Student: A histidine on one of the target's helices meets three binder side chains at once. The target is an Activator of Hsp90 ATPase homologue 1/2-like C-terminal domain-containing protein from Bacillales.

Its sequence is: MIAQIQRNESGYIAEFKRELNHPAYKVWAMLIDNKRLKEWFPELEVKELGNGGMILFDMQDGTYEEMPILDYVEGKVLEFVWGEDKVRFEIHADETGETSTLLLSEKITFLTDHTPKDLAGWHVCLDAIETLLNGRALTESKEEWDHWYPQYVEALKPLQ

The starting minibinder, 93 residues long, is: MRQREYDPDDGGILRRGFLILKFEQDKETVLKFKEKVKQYYRDRGKEIEVDYENLDGRNKLYVDFENRRVIKNVKDLLKEEGIEGVKIRPRFY

In silico complex, binder last:
Amino acid sequence: MIAQIQRNESGYIAEFKRELNHPAYKVWAMLIDNKRLKEWFPELEVKELGNGGMILFDMQDGTYEEMPILDYVEGKVLEFVWGEDKVRFEIHADETGETSTLLLSEKITFLTDHTPKDLAGWHVCLDAIETLLNGRALTESKEEWDHWYPQYVEALKPLQ
Amino acid sequence: MRQREYDPDDGGILRRGFLILKFEQDKETVLKFKEKVKQYYRDRGKEIEVDYENLDGRNKLYVDFENRRVIKNVKDLLKEEGIEGVKIRPRFY
């Protein structure tokens, strides 16, 4: 299911929701442990966690983009700068502690022709996180991205 | 999820994404640079998508790529044209 995308006071918000059969601490590790992060988003690296911390985007040419952490609650919330936008992960453990809800929201300032490409990218990332949590190896993501991208293009049309 | 492949023809790693270039220069300078980037790749037998946008009052180019080498090539072209103060932000997908 694609993200729910809505207009708000400061622009737009895209919200992804995933129900995961894994405890919150395992889901959290996918976001903040560099060994796990490298498996699904190899260009990202946590430099320093916490409020005032930093995520690095490896530009693969010897340079890095610095992406400040904007909100941080250990085991629950990670929000950081994403170009002109912001991405926010939230993890909510269920009552038993055996399953979790992973929320990803992107706060989008302006809709551009590249917005659906970015959203399809995050969609594939969330699928990869779940695959890895389930103990399976990742496969080629190009076909998956190509499947979701047109659906995000269509979802964004009414908002433009 | 994203397997890294090497592009033997271009010497870069295959990875899809786009660059966001935020300029301080005027629109005419930015559009000239857009054409410089497109011509650079056409001279090498490739068509690259470069889009101009100014929704927030800043002149921007979006450069689509399938090879991360585009980042270095764009930086080199900016230096060649003497264009300074450009903020470069990649987005991979």

Tutor: That is target His114, touched by binder Phe18, Tyr62 and Asp64. Every structure and every verdict on binding here comes from computation, not from experiment.

Student: Rate phenylalanine 92 to glutamate, together with tyrosine 93 to alanine, as positive, negative or null for affinity.

Tutor: Strongly negative, by prediction. At the binder's tail, Phe92 rests against target Glu43 and Phe57, and Tyr93 against target Lys117 and Trp145. The mutant has no reliable placement on the target. Losing that packing may be why, but neither mutation can be blamed separately.

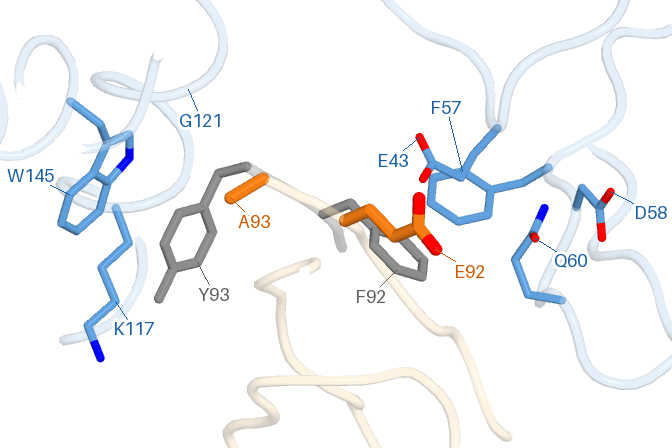
Phenylalanine 92 to glutamate and tyrosine 93 to alanine, laid onto the earlier pose near target Phe57 and Trp145, with old side chains gray, new ones orange and target residues blue. In every panel, a dashed line is a polar contact in that particular model; the discussion ignores those that don't recur across predictions.

Student: Would phenylalanine 18 to glutamine make the binder better?

Tutor: Probably not; it looks far worse in the model. Phe18, on the binder's first strand, lies against target His114, and with glutamine the bound arrangement becomes uncertain. A flexible amide presumably cannot replace the ring's flat surface.

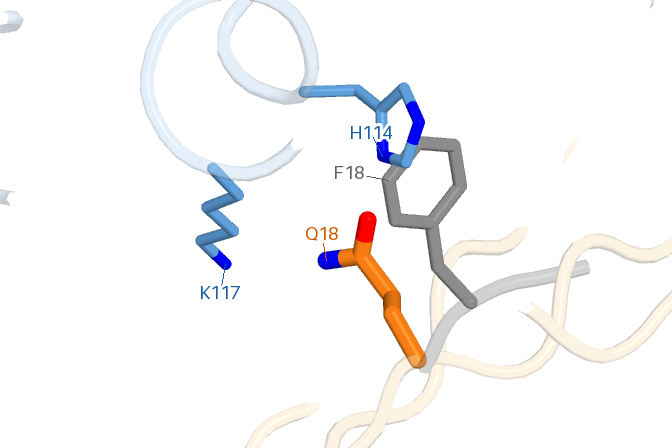
Phenylalanine 18 to glutamine, beside target His114 and Lys117.

Student: Does arginine 68 to methionine weaken or strengthen the binder's grip?

Tutor: It is predicted to strengthen it greatly. Arg68, on the binder's second helix, forms a salt bridge with target Glu43 and a hydrogen bond with target Gln60. Methionine keeps only the packing against Gln60. Perhaps an uncharged side chain fits better because partly burying arginine costs more than its polar bonds repay. Elsewhere, binder Arg16 no longer sits close to the like charge of target Lys142. This mutant becomes the working design.

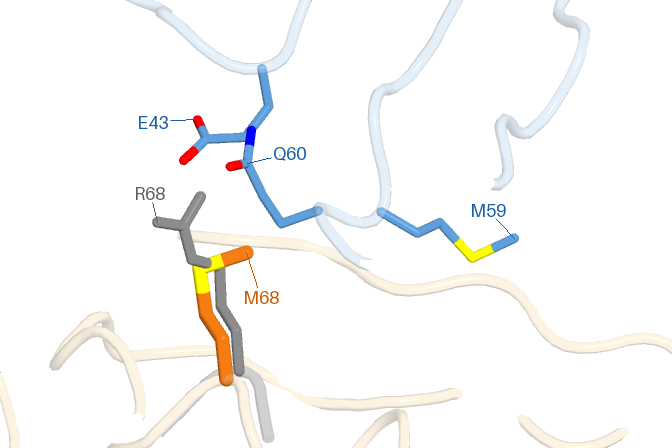
Arginine 68 to methionine, with target Glu43, Met59 and Gln60.

Student: How does aspartate 51 to histidine rate for affinity?

Tutor: Negative, as modelled. Asp51, on the binder's second strand, only grazes target His114, whereas histidine presses against it. The added contact does not explain the loss.

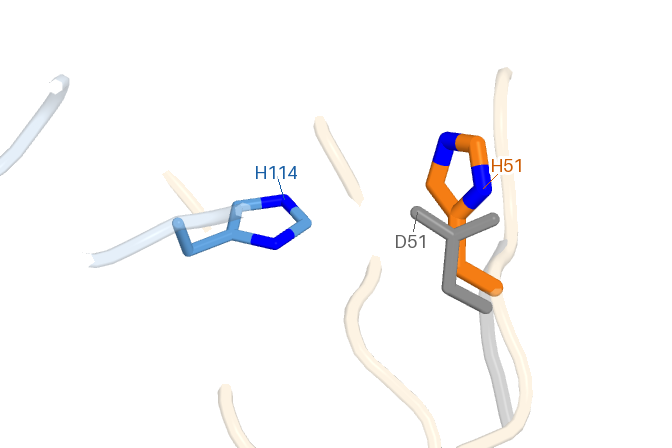
Aspartate 51 to histidine, next to target His114.

Student: Would tyrosine 62 to phenylalanine improve the binder?

Tutor: Probably not; predicted binding looks unchanged. The ring, on the binder's third strand, stays against target His114 and also reaches Thr112, so the hydroxyl seems dispensable. The working design keeps tyrosine.

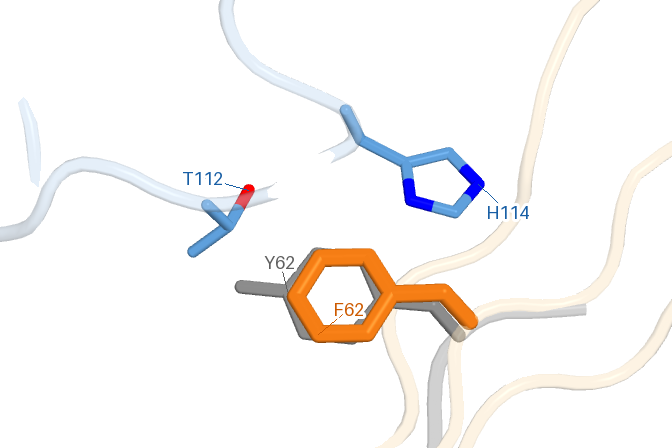
Tyrosine 62 to phenylalanine, with target Thr112 and His114.

Student: Does arginine 16 to proline loosen or tighten the grip?

Tutor: It is expected to loosen it. From a binder loop, Arg16 forms a salt bridge with target Asp146, hydrogen-bonds to the backbone of Lys142, and lies along Lys142 and Trp145. Proline, lacking both the reach and the charge, makes no lasting contact.

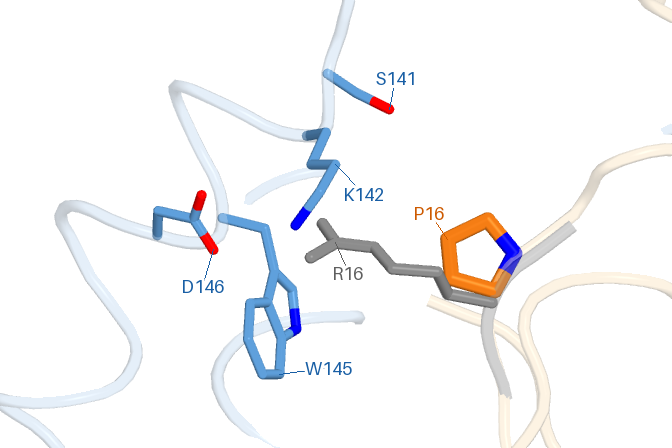
Arginine 16 to proline, near target Lys142, Trp145 and Asp146.

Student: Rate tyrosine 62 to leucine as positive, negative or null.

Tutor: Most likely negative, with a large predicted loss. Leucine still touches target His114, while binder Arg16 loses its backbone bond to target Lys142. Since phenylalanine is tolerated here, the inference is that His114 favors a flat aromatic partner over a branched one.

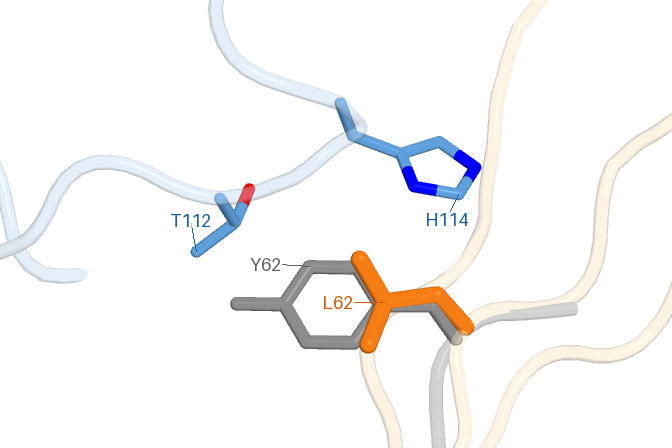
Tyrosine 62 to leucine, with target Thr112 and His114.

Student: Would glycine 85 to asparagine make the binder better?

Tutor: Probably not; it looks about the same in the model. Neither residue holds a contact with the target from this binder loop. Binder Ile88 gains a contact with target Met59, without evident benefit.

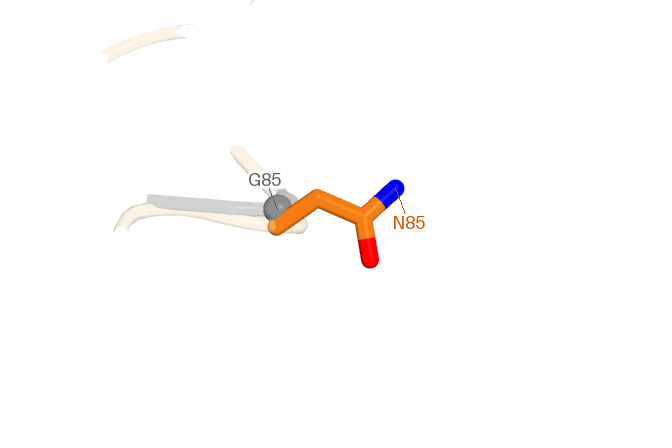
Glycine 85 to asparagine, with no target residue near enough to draw.

Student: Does methionine 68 to tyrosine weaken or strengthen the grip?

Tutor: Neither; the computed grip is essentially unchanged. Tyrosine keeps the contact with target Gln60 and adds packing and a hydrogen bond to Glu43, while binder Arg16 comes off target Trp145. Both uncharged residues thus fare better than arginine here. Methionine stays.

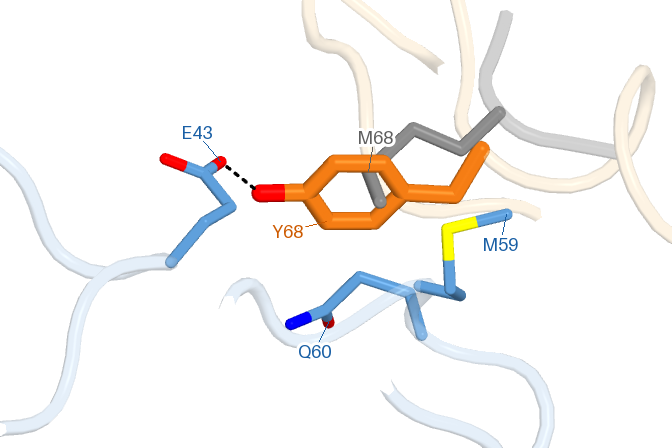
Methionine 68 to tyrosine, with target Glu43, Met59 and Gln60.

Student: Is aspartate 64 to threonine positive, negative or null for affinity?

Tutor: Negative, the prediction says. Asp64, on the binder's third strand, hydrogen-bonds to target His114 and pairs with the charge of Lys117. Threonine offers only a hydrogen bond to Lys117. Binder Glu49 and Asp51 pick up bonds to those target residues, but apparently cannot stand in for a carboxylate at this spot.

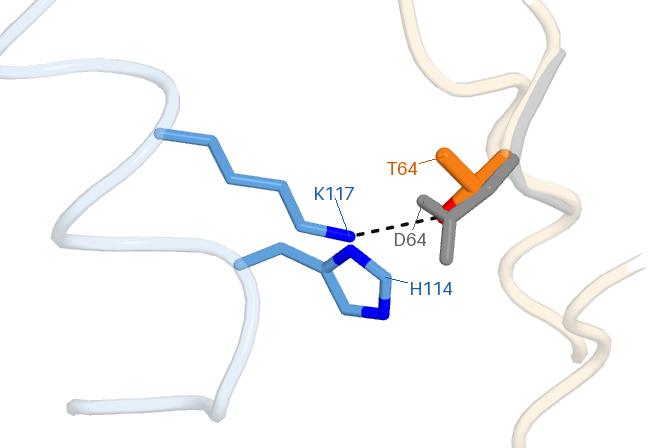
Aspartate 64 to threonine, beside target His114 and Lys117.

Student: Would arginine 16 to lysine, with tyrosine 93 to asparagine, improve the binder?

Tutor: Probably not; modelled binding looks worse. Lysine keeps the salt bridge to target Asp146, but loses the backbone bond to Lys142 and sits near that residue's positive charge. Asparagine touches target Trp145 but gives up Lys117. Either mutation, or both, could be responsible.

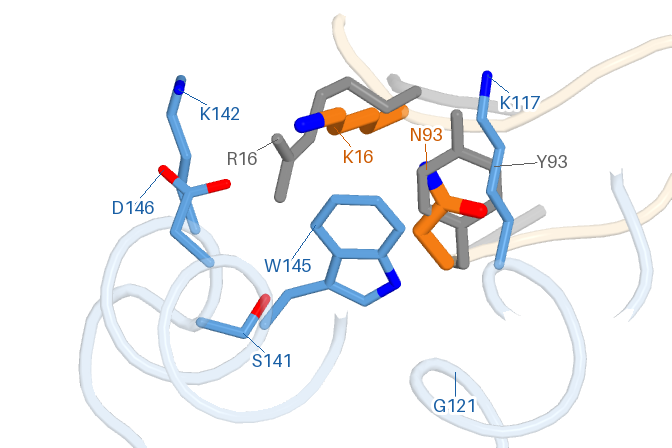
Arginine 16 to lysine and tyrosine 93 to asparagine, with target Lys117, Lys142, Trp145 and Asp146.

Student: What does arginine 16 to lysine do to the grip when paired with glutamate 53 to valine?

Tutor: The pair is predicted to weaken it. Lysine retains only the bridge to target Asp146, and valine, on the binder's second strand, loses glutamate's contact with target Thr112. The effects cannot be separated, though every mutant lacking binder Arg16 falls behind, which suggests its packing and backbone bond matter.

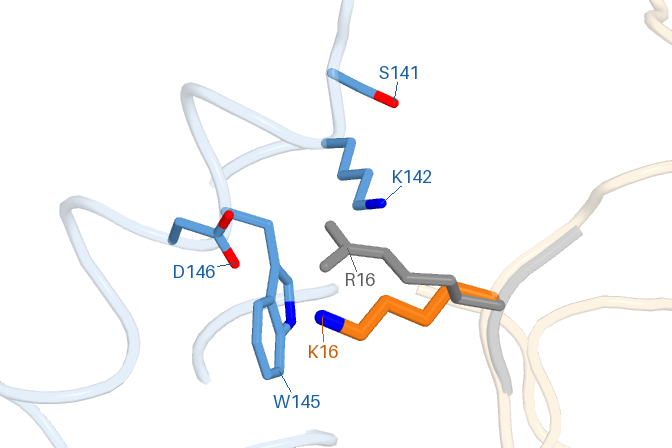
Arginine 16 to lysine, near target Lys142, Trp145 and Asp146.

Student: Rate lysine 60 to tyrosine, together with tyrosine 62 to phenylalanine.

Tutor: Positive for predicted affinity. On the binder's third strand, Lys60 only brushes target Glu84, and tyrosine brushes Phe110 as well. Binder Phe62 keeps target His114 and adds Thr112, which binder Leu55 now also touches. Since Phe62 alone makes little difference, the gain probably comes from Tyr60 or the combination, although such light contacts hardly explain it. Both mutations enter the working design.

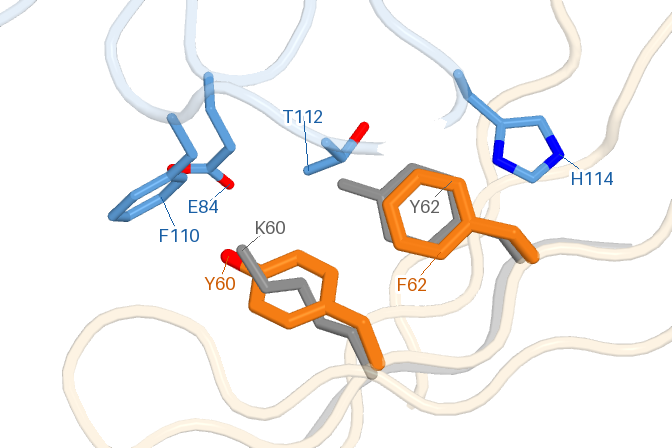
Lysine 60 to tyrosine and tyrosine 62 to phenylalanine, with target Glu84, Phe110, Thr112 and His114.

Student: Would arginine 89 to serine make the binder better?

Tutor: Probably yes, by prediction. Arg89, on the binder's fourth strand, forms salt bridges with target Glu65 and Glu84, whereas serine just hydrogen-bonds to Glu65. Binder Lys87 takes over the bridge to Glu84, and binder Ile13 and Ile71 meet target Gln60 and Met59, respectively. The smaller side chain may let its surroundings settle closer. Serine is carried forward.

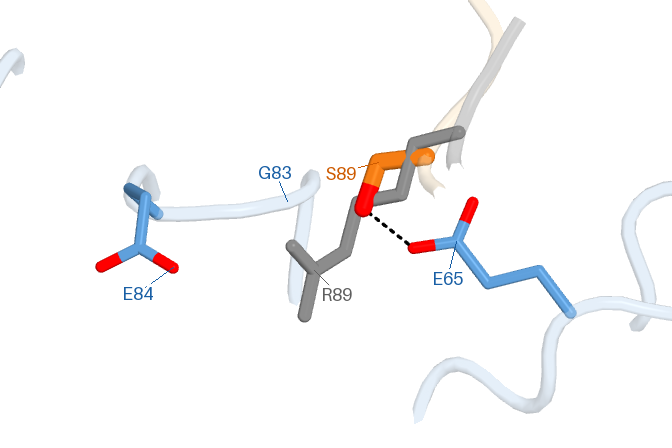
Arginine 89 to serine, with target Glu65, Gly83 and Glu84.

Student: Does arginine 4 to tyrosine weaken or strengthen the hold?

Tutor: Neither; the modelled hold is much the same. Arg4, in a binder loop, skims target Pro42, Glu43 and Gln60. Tyrosine leans on Pro42 and Gln60 and hydrogen-bonds to Glu43 and Gln60, but those bonds may merely replace ones to water. Arginine stays.

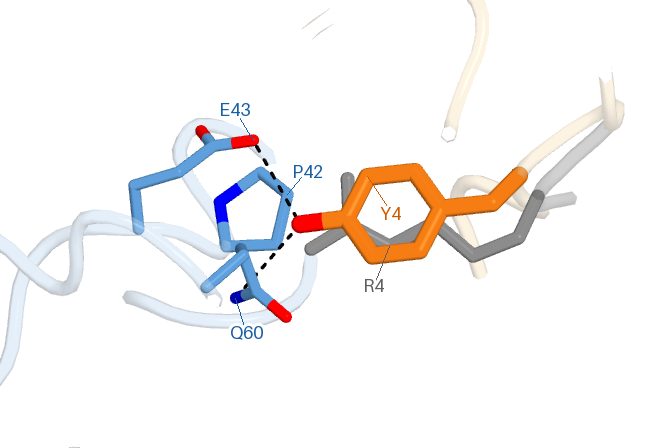
Arginine 4 to tyrosine, near target Pro42, Glu43 and Gln60.

Student: How does tyrosine 93 to phenylalanine rate?

Tutor: Null for expected affinity. Either ring at the binder's end lies against target Lys117 and Trp145, so the hydroxyl appears to add little. The working design keeps tyrosine.

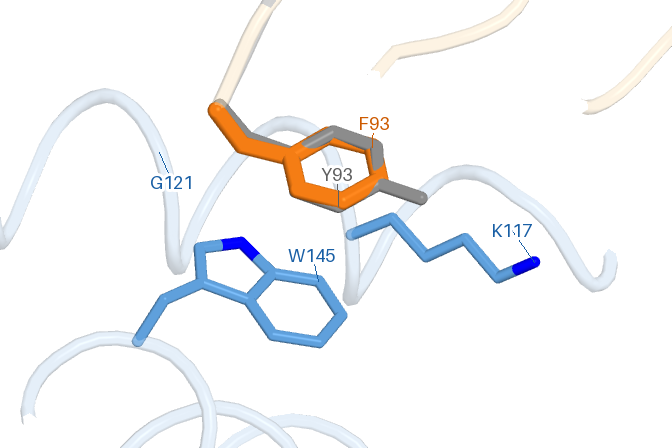
Tyrosine 93 to phenylalanine, with target Lys117, Gly121 and Trp145.

Student: Would phenylalanine 92 to valine improve the binder?

Tutor: Probably, yes; computed binding is better. On the binder's fourth strand, valine keeps the contact with target Phe57 and trades Glu43 for Phe41. A compact nonpolar residue that favors strands may sit more comfortably against those two rings. Binder Tyr60 also gains a hydrogen bond to target Glu84, and binder Met68 reaches target Glu43. Valine is kept.

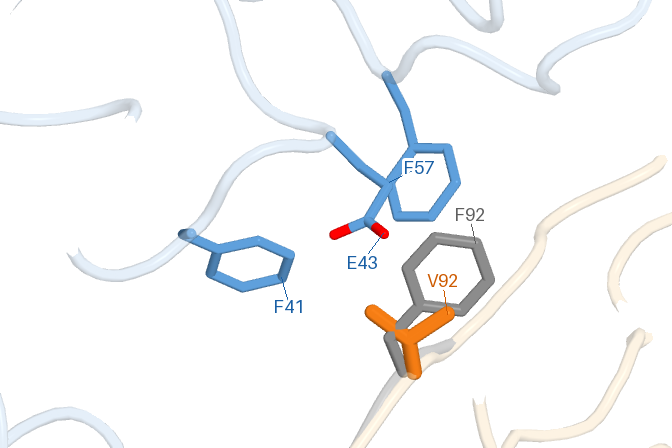
Phenylalanine 92 to valine, with target Phe41, Glu43 and Phe57.

Student: Which design comes out best overall?

Tutor: The one carrying Tyr60, Phe62, Met68, Ser89 and Val92. It is predicted to bind far better than the start, and its interface is modelled with confidence.

Its sequence is: MRQREYDPDDGGILRRGFLILKFEQDKETVLKFKEKVKQYYRDRGKEIEVDYENLDGRNYLFVDFENMRVIKNVKDLLKEEGIEGVKISPRVY

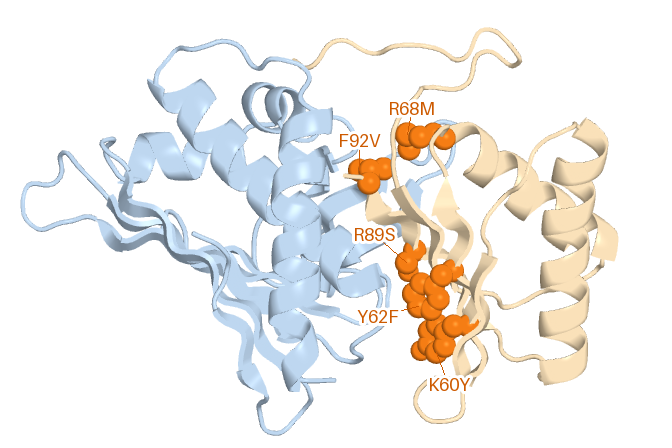
The whole final complex, with the target pale blue, the binder pale orange and side chains that differ from the start as orange spheres.

Student: What does this target want from a binder?

Tutor: Around target His114 and Lys117, the predictions favor aromatic rings at binder positions 18 and 62 and aspartate at 64. They favor arginine at 16, reaching target Lys142 and Asp146, and valine at 92, against target Phe41 and Phe57. Binder position 68 does best uncharged, as methionine or tyrosine, and 89 does better with serine than arginine. Tyrosine at 60 helps alongside phenylalanine at 62, and either ring serves at 93.

They disfavor removing the binder's rings at 18 or 62, placing proline at 16, histidine at 51 or threonine at 64, and pairing glutamate at 92 with alanine at 93. Salt bridges need judging individually: the binder arginines at 68 and 89 both pair with target glutamates, yet predicted binding improves when each is replaced.